# Tuning an antibody Fv against a DUF3791 protein

The target is a small DUF3791 domain-containing protein from the FCB group of bacteria, and the sequence may represent just one domain. The binding site is mostly helical, with a short loop joining two of the helices.

Target sequence: MTYEQLDFTTYCIGLLACRLGMNQRDVYDKLKESSILDDYIVKAYEVLHTFSSDYIADDLLGYMKEKGVIE

Starting antibody Fv: VH: QVQLVQSGAEMKKPGSSVKVSCKASGGTFNKFNIDWVRQAPGQGLEWMGGINMDFGTTKYAEKFQGRLTITADRATNTAYMELSSLRFEDTAIYYCARDSAEYSGLPNMAYWGQGTLVTVSS VL: DIVMTQSPLSLPVTPGEPASISCRSNQSLEYGGGKTALNWYLQRPGQSPQVLIYFVYKQAPGVPDRFSGSGSGTDFTLKISRVEAEDVGVYYCMQILQLPATFGPGTKVDIK

Predicted complex (target, then binder):
Amino acid sequence: MTYEQLDFTTYCIGLLACRLGMNQRDVYDKLKESSILDDYIVKAYEVLHTFSSDYIADDLLGYMKEKGVIE
Amino acid sequence: QVQLVQSGAEMKKPGSSVKVSCKASGGTFNKFNIDWVRQAPGQGLEWMGGINMDFGTTKYAEKFQGRLTITADRATNTAYMELSSLRFEDTAIYYCARDSAEYSGLPNMAYWGQGTLVTVSS
Amino acid sequence: DIVMTQSPLSLPVTPGEPASISCRSNQSLEYGGGKTALNWYLQRPGQSPQVLIYFVYKQAPGVPDRFSGSGSGTDFTLKISRVEAEDVGVYYCMQILQLPATFGPGTKVDIK
Repeated sequence: MTYEQLDFTTYCIGLLACRLGMNQRDVYDKLKESSILDDYIVKAYEVLHTFSSDYIADDLLGYMKEKGVIE
Repeated sequence: QVQLVQSGAEMKKPGSSVKVSCKASGGTFNKFNIDWVRQAPGQGLEWMGGINMDFGTTKYAEKFQGRLTITADRATNTAYMELSSLRFEDTAIYYCARDSAEYSGLPNMAYWGQGTLVTVSS
Repeated sequence: DIVMTQSPLSLPVTPGEPASISCRSNQSLEYGGGKTALNWYLQRPGQSPQVLIYFVYKQAPGVPDRFSGSGSGTDFTLKISRVEAEDVGVYYCMQILQLPATFGPGTKVDIK
């Protein structure tokens, strides 16, 4: 994992924590449990980091819902 | 409705600089991106760079590194591009574009400004 | 940089007939989540580009149903089921898999 990937991952966790009203550790755990963190956020960094804050937050929320780790 | 309004046409001499503005209205102001794309007369589209309006982070095509500066004024929802050391081949229409104002599944370059013609001539 | 090509570069059409435009990349545009970073744009004469299709096959809001996209990996197609006079212009594919974003050379669709 590069510094840029780590920085982006931390940024995404922060966005989701704000949207979900959850602490960052719980968001991390849900992203890890669903494999979204490693298989999407990290692996697709080159695409996803070009998305705006609002777009990436909605995209990740939708993916988490699809994976069943949020309502 | 999302709208992008760009500054007017410019006539420039070789070696000078041009600064083009792009004011966004409608949608979420602080959490979108602006990309800059140019089109030389009779030619295709060329991505130049972009800026995250929320954090001010920029990305540039290597071809423009050192000549292109993209900035933002978050208070007015306005992005700027400045291209220095202008050459005749920089004659083009310069477009700004942004992602969707609300989640619609369009991650980038969904809404485009009207374009700004920059003519570089002696 | 990812190189995008299109064929044909010029496509004369008769209104009411179907049209098909091909786009090819020099590497796979597939990324995570079952998604592929390929969009289609139309630039009508004297106008700014407008998005038609994103992520290969998804219609942008307000785009008529006659426009559809297909393909995978490196090969993509835009189809117009029944061409209308307002469909004239230049069609571009674009990749956003990696920066710099790159466009195809364009396919000029014009009435015969």

Every structure and binding effect described here is computed, and none is measured. The prefixes H: and L: mark the antibody's heavy and light chains, each numbered sequentially, while residues without a prefix belong to the target. Each mutant is built from and compared with the reference, meaning the best design so far, which at first is the starting Fv.

## H:Asn33Ala

H:Asn33, in CDR-H1, hydrogen bonds to the Thr50 backbone and rests against Ser52. Would alanine here tighten or loosen the grip on the target?

Prediction: Tighten it, by a large margin. This mutant becomes the reference.

Alanine only grazes Thr50 and Ser52, but H:Asn52 gains hydrogen bonds to the His49 and Phe51 backbones, and H:Lys31 trades its backbone bond to Ser52 for a salt bridge with Asp54. Contacts from H:Tyr103 and H:Gly105 disappear. In this pose, the smaller side chain may let its neighbours settle more favorably.

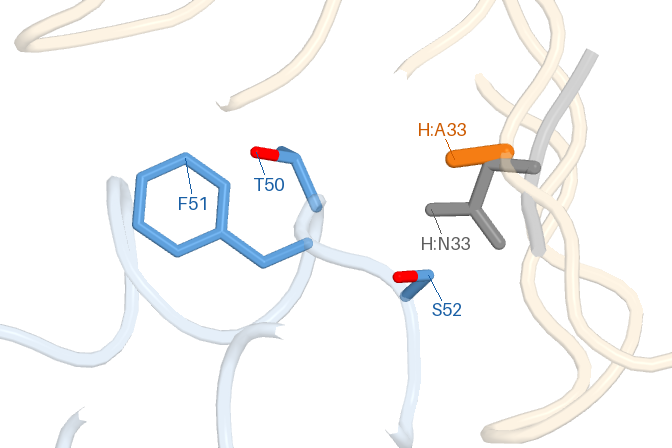
H:Asn33Ala beside Thr50, Phe51 and Ser52, with the old side chain gray, the new one orange and target residues blue. These views use one predicted model apiece and draw its polar contacts as dashes; the text follows the consensus of the predictions, so the two can differ.

## H:Asp54Glu and L:Leu97Val

H:Asp54, in CDR-H2, hydrogen bonds to the backbone and side chain of Ser53, while L:Leu97, in CDR-L3, lies against Val47. Is this binder improved by lengthening the acid and shortening the leucine?

Prediction: It appears not; binding worsens sharply.

The mutant has no reliable pose. Valine may fall short of Val47, but the two effects cannot be separated.

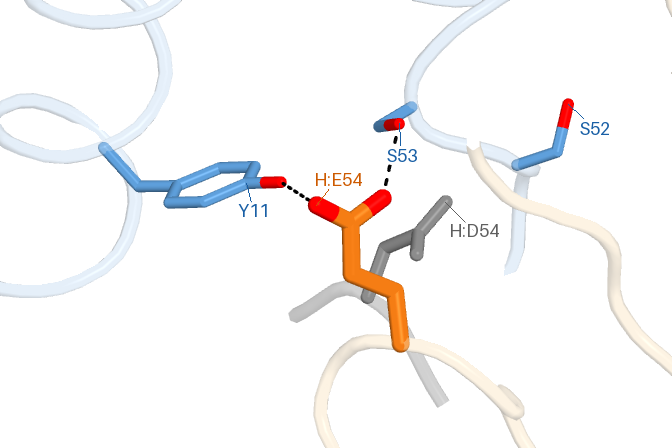
H:Asp54Glu near Tyr11, Ser52 and Ser53.

## H:Asn52Leu and L:Leu97Val

H:Asn52, in CDR-H2, bonds to the His49 and Phe51 backbones, and L:Leu97 touches Val47. Does leucine at the first position, with valine at the second, improve binding?

Prediction: No, it makes binding much worse.

Again the placement is uncertain. L:Leu97Val is common to both setbacks, which casts suspicion on it without isolating it.

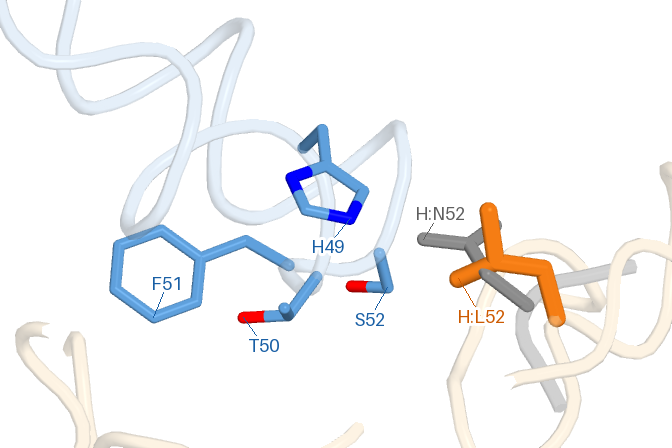
H:Asn52Leu laid onto the earlier design's pose, with His49, Thr50, Phe51 and Ser52.

## H:Asp99Leu and L:Gly33Asn

H:Asp99, in CDR-H3, hydrogen bonds to Ser52, and L:Gly33, in CDR-L1, skims Tyr40 and Tyr63. Would leucine and asparagine, respectively, tighten or loosen the grip?

Prediction: Loosen it considerably.

No trustworthy complex emerges. Leucine cannot keep the hydrogen bond, and replacing glycine may restrict the light-chain loop; either could be responsible.

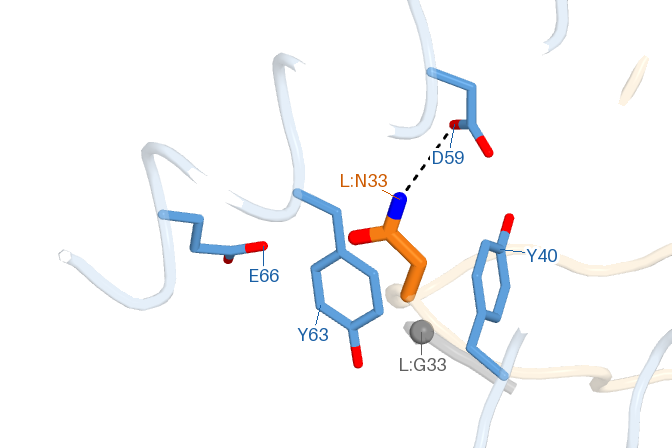
L:Gly33Asn with Tyr40, Asp59, Tyr63 and Glu66.

## H:Asn108Ser and L:Tyr31Asp

H:Asn108, in CDR-H3, bonds to the Thr50 backbone and touches Phe51. L:Tyr31, in CDR-L1, nestles against Tyr40, Ala44 and Val47. Is this binder improved by serine and aspartate in their places?

Prediction: It appears not; binding falls steeply.

The mutant finds no convincing pose. Aspartate would put a charge against a largely nonpolar patch, and serine may be too short to reach Thr50.

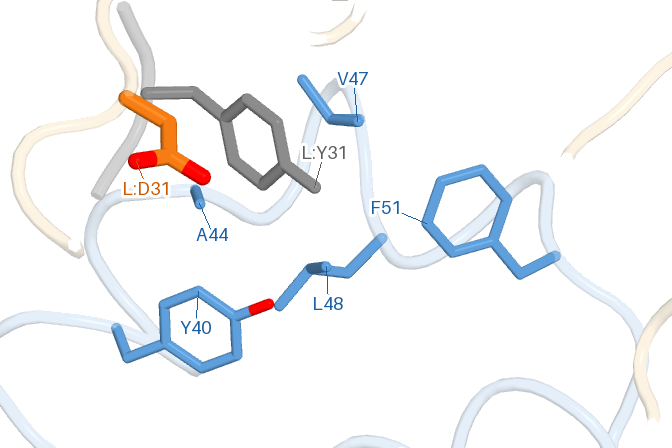
L:Tyr31Asp laid onto the earlier design's pose, with Tyr40, Ala44, Val47, Leu48 and Phe51.

## L:Tyr31Val

Here L:Tyr31, which covers Tyr40, Ala44 and Val47, changes alone. Does valine improve binding to the target?

Prediction: No, it makes binding far worse.

This single substitution is enough to leave the pose undefined. Since valine is hydrophobic, nonpolar character alone seems insufficient, and the patch probably needs the reach and broad face of the ring.

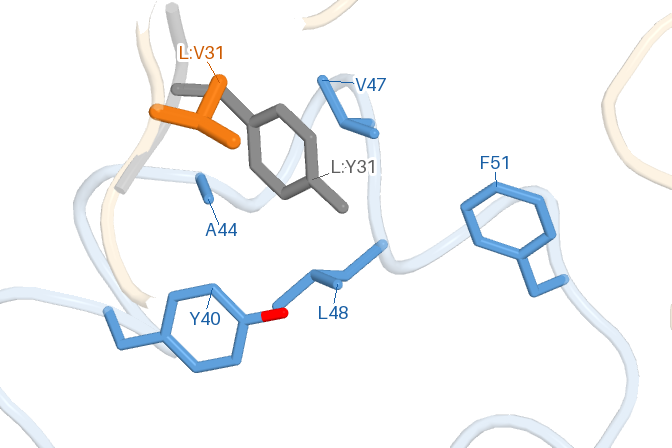
L:Tyr31Val facing Tyr40, Ala44, Val47, Leu48 and Phe51.

## H:Thr57Ser and L:Gly33Asn

H:Thr57, in CDR-H2, leans on His49, while L:Gly33 brushes Tyr40 and Tyr63. Would serine and asparagine, respectively, tighten or loosen the grip?

Prediction: Loosen it a great deal.

The Fv cannot be placed with confidence. Both mutants carrying L:Gly33Asn fare badly, suggesting that this loop needs its glycine, although losing the threonine methyl group could also matter.

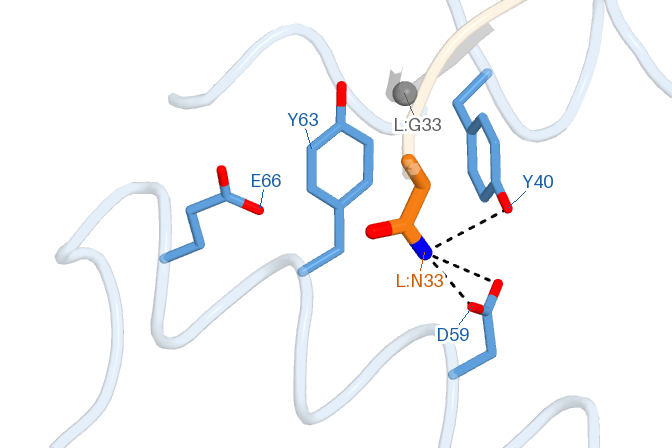
L:Gly33Asn near Tyr40, Asp59, Tyr63 and Glu66.

## H:Asn52Leu and H:Pro107Gly

H:Asn52 bonds to the His49 and Phe51 backbones, and H:Pro107, in CDR-H3, sits against Phe51 and Tyr55. Is this binder improved by leucine and glycine at these positions?

Prediction: It appears so. Both substitutions enter the reference.

The pose shifts. H:Leu52 rests on Thr50, while H:Gly107 has no lasting contact. H:Ser104 now touches Phe51 and bonds to the Ser52 backbone, and H:Lys59 bonds to His49. Packing is lost between H:Asp54 and Ser53, and between H:Phe55 and both Asp7 and Phe8. Glycine may free CDR-H3 to adopt this fit, though neither substitution can take sole credit. The earlier setback with H:Leu52 evidently depends on context.

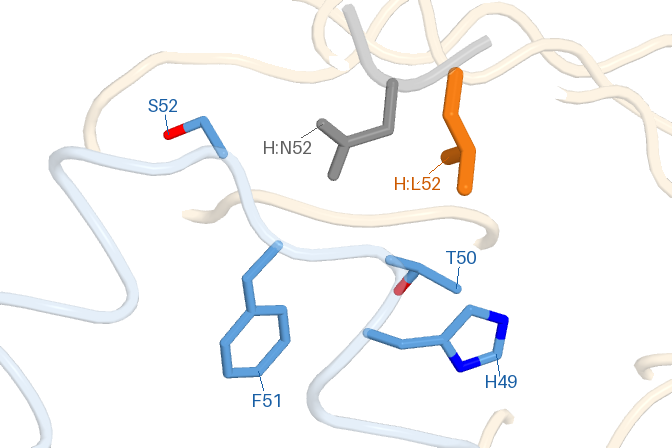
H:Asn52Leu beside His49, Thr50, Phe51 and Ser52.

## H:Asp54Glu and H:Phe55Tyr

In CDR-H2, H:Asp54 hydrogen bonds to Ser53, and H:Phe55 lies against Tyr11. Does a longer acid, together with a hydroxyl on the ring, improve binding?

Prediction: Yes. This mutant takes over as the reference.

H:Glu54 keeps the bonds to Ser53 and also packs against it. H:Tyr55 retains the ring contact and adds hydrogen bonds to Tyr11 and the backbones of Phe51 and Ser53. The hydroxyl plausibly suits this polar corner, but glutamate may share in the gain.

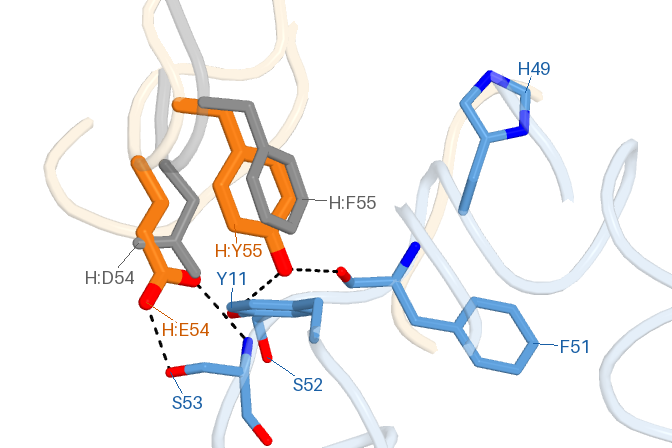
H:Phe55Tyr and H:Asp54Glu with Tyr11, Phe51, Ser52 and Ser53.

## L:Ile96Val

L:Ile96, in CDR-L3, only just reaches Val47. Would valine tighten or loosen the grip?

Prediction: Neither, likely. The reference stays.

Valine makes the same faint contact, so the deleted methyl group probably contributes little.

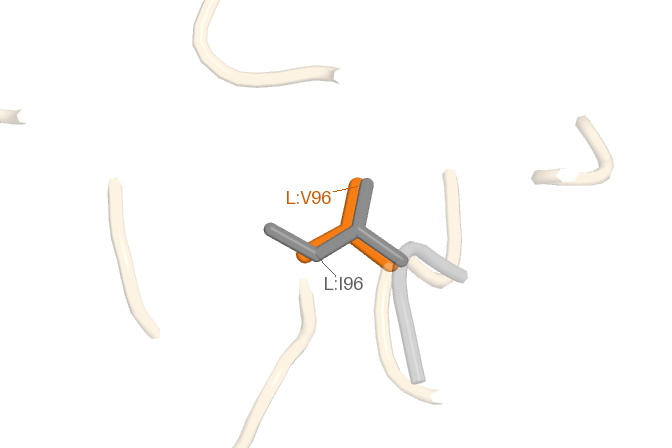
L:Ile96Val, with no target residue close enough to be drawn.

## H:Leu52Asn and H:Tyr55Phe

H:Leu52 rests on Thr50, while H:Tyr55 packs against Tyr11 and bonds to it and to the Phe51 and Ser53 backbones. Is this binder improved by restoring the starting asparagine and phenylalanine?

Prediction: It appears not; binding worsens.

Asparagine bonds to the Thr50 backbone, but phenylalanine keeps only the ring contact with Tyr11. The loss fits a useful role for the hydroxyl, for leucine's packing, or for both.

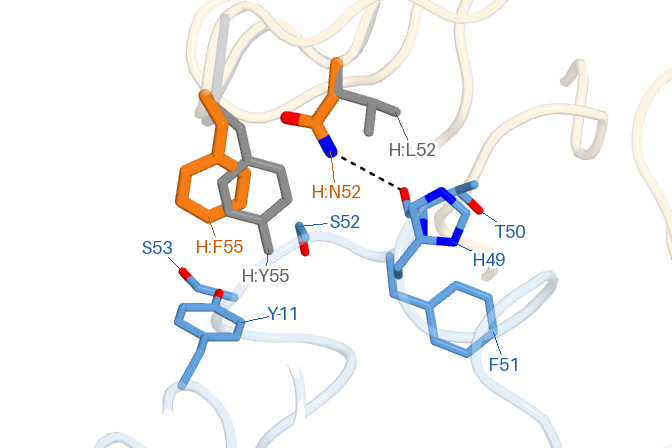
H:Tyr55Phe and H:Leu52Asn with Tyr11, Thr50, Phe51 and Ser53.

## H:Ala33Asn and L:Ile96Pro

H:Ala33 now has no persistent target contact, and L:Ile96 grazes Val47. Does asparagine at the first position, with proline at the second, improve binding?

Prediction: No, it's roughly neutral, and the reference is kept.

Asparagine regains its bond to the Thr50 backbone, while proline remains peripheral. Alanine's early advantage may belong to the earlier pose, unless the two substitutions offset each other here.

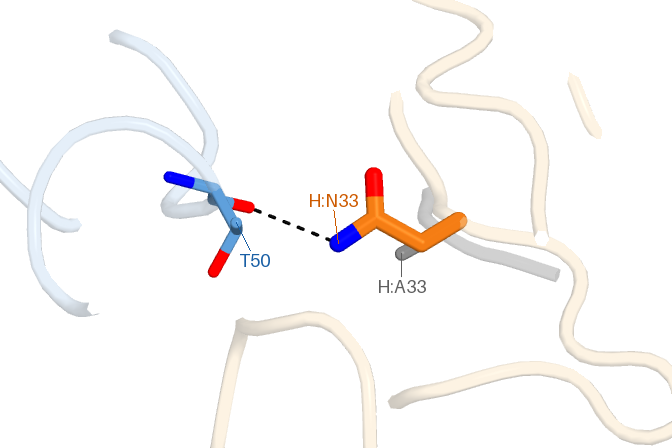
H:Ala33Asn beside Thr50.

## H:Leu52Asn and H:Ser104Leu

H:Leu52 touches Thr50. H:Ser104, in CDR-H3, fits against Phe51 and Tyr55 and bonds to the Ser52 backbone. Would asparagine and leucine, respectively, tighten or loosen the grip?

Prediction: Loosen it severely.

No dependable pose remains. H:Leu52Asn appeared earlier in a milder loss, which points toward H:Ser104Leu without proving it. Leucine has no hydroxyl and may crowd the aromatic rings.

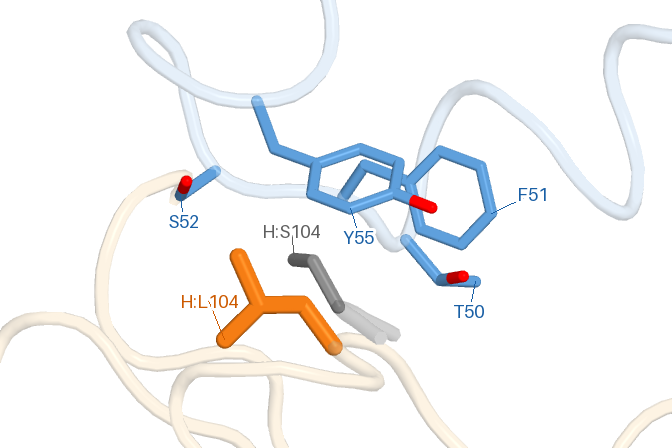
H:Ser104Leu among Thr50, Phe51, Ser52 and Tyr55.

## H:Leu52Asp and H:Ser104Ile

The same positions are in play, with H:Leu52 on Thr50 and H:Ser104 against Phe51, Ser52 and Tyr55. Is this binder improved by aspartate and isoleucine, respectively?

Prediction: It appears not; binding worsens greatly.

The placement is again unresolved. A second bulky replacement for serine supports the idea of a tight polar niche, though burying aspartate near Thr50 could also be costly.

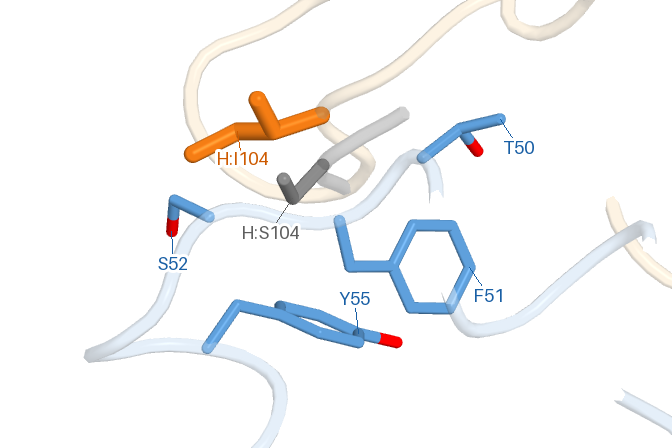
H:Ser104Ile among Thr50, Phe51, Ser52 and Tyr55.

## L:Gly32Asn

L:Gly32, in CDR-L1, makes glancing contact with Tyr40. Does asparagine improve binding to the target?

Prediction: No, it makes binding worse.

Asparagine packs against Tyr40 more fully, so the contacts do not explain the loss. The loop may prefer a backbone shape that comes more easily to glycine.

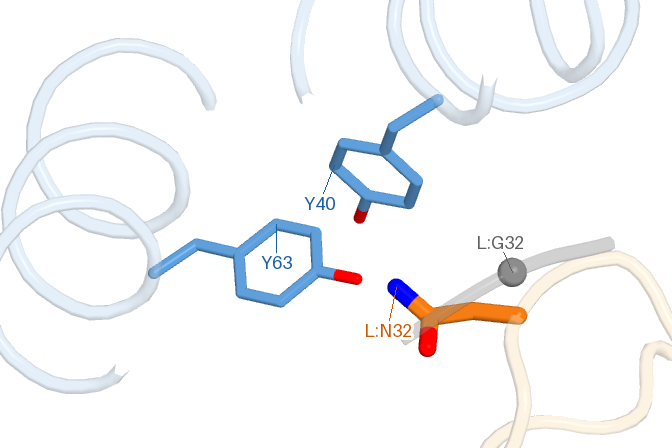
L:Gly32Asn near Tyr40 and Tyr63.

## H:Gly105Leu

H:Gly105, in CDR-H3, lightly brushes Thr50 and Phe51. Would leucine tighten or loosen the grip?

Prediction: Loosen it, by a large margin.

The pose moves, and leucine finds no stable contact. H:Ser104 loses its bond to Ser52 and its packing with Tyr55, while H:Lys59 no longer packs against His49. Glycine probably permits the close approach that positions its neighbour.

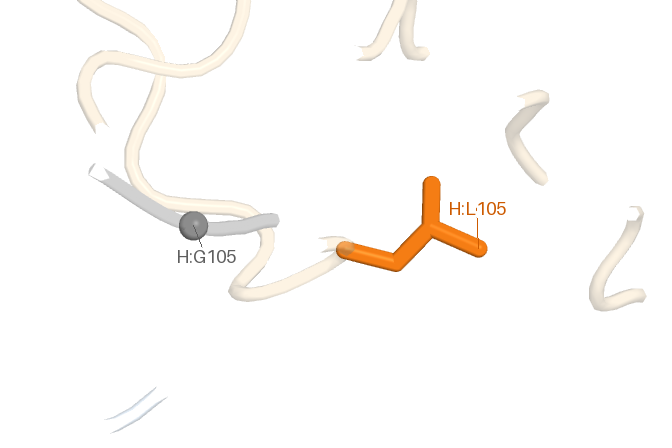
H:Gly105Leu, with the old binder laid onto the new pose and no target residue close enough to be drawn.

## The resulting design

The best design carries H:Asn33Ala, H:Asn52Leu, H:Asp54Glu, H:Phe55Tyr and H:Pro107Gly, with an unchanged light chain. It is predicted to bind far better than the starting Fv, and its interface is modelled with confidence.

Final sequence: VH: QVQLVQSGAEMKKPGSSVKVSCKASGGTFNKFAIDWVRQAPGQGLEWMGGILMEYGTTKYAEKFQGRLTITADRATNTAYMELSSLRFEDTAIYYCARDSAEYSGLGNMAYWGQGTLVTVSS VL: DIVMTQSPLSLPVTPGEPASISCRSNQSLEYGGGKTALNWYLQRPGQSPQVLIYFVYKQAPGVPDRFSGSGSGTDFTLKISRVEAEDVGVYYCMQILQLPATFGPGTKVDIK

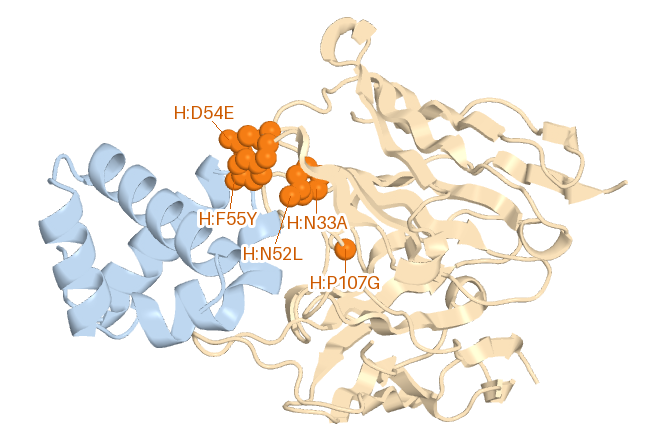
The whole final complex, with the target pale blue, the binder pale orange and side chains that differ from the start as orange spheres.

## What this target wants from a binder

The predictions favor a heavy chain that fits closely along His49 to Ser53 and satisfies its exposed backbone. That means a hydroxyl-bearing ring, H:Tyr55, beside Tyr11; an acid, H:Glu54, at Ser53; and small, polar H:Ser104 next to Phe51, Ser52 and Tyr55. H:Leu52 and H:Leu106 supply nonpolar packing on Thr50. Evidence for most of these choices comes from paired substitutions or modelled contacts alone.

On the light chain, the clearest preference is for the large ring of L:Tyr31 over Tyr40, Ala44, Val47 and Leu48. The L:Leu99 backbone also bonds to Glu46. Lysines complete the modelled interface: H:Lys31 pairs with Asp54, L:Lys35 pairs with Asp59 and bonds to Tyr40, and H:Lys59 bonds to His49.

The predictions argue against shrinking L:Tyr31 or replacing H:Gly105 and L:Gly32 with larger residues, even though those glycines hardly touch the target. Less directly, they discourage bulk at H:Ser104, asparagine at L:Gly33 and shortening L:Leu97, while L:Ile96 appears tolerant of change.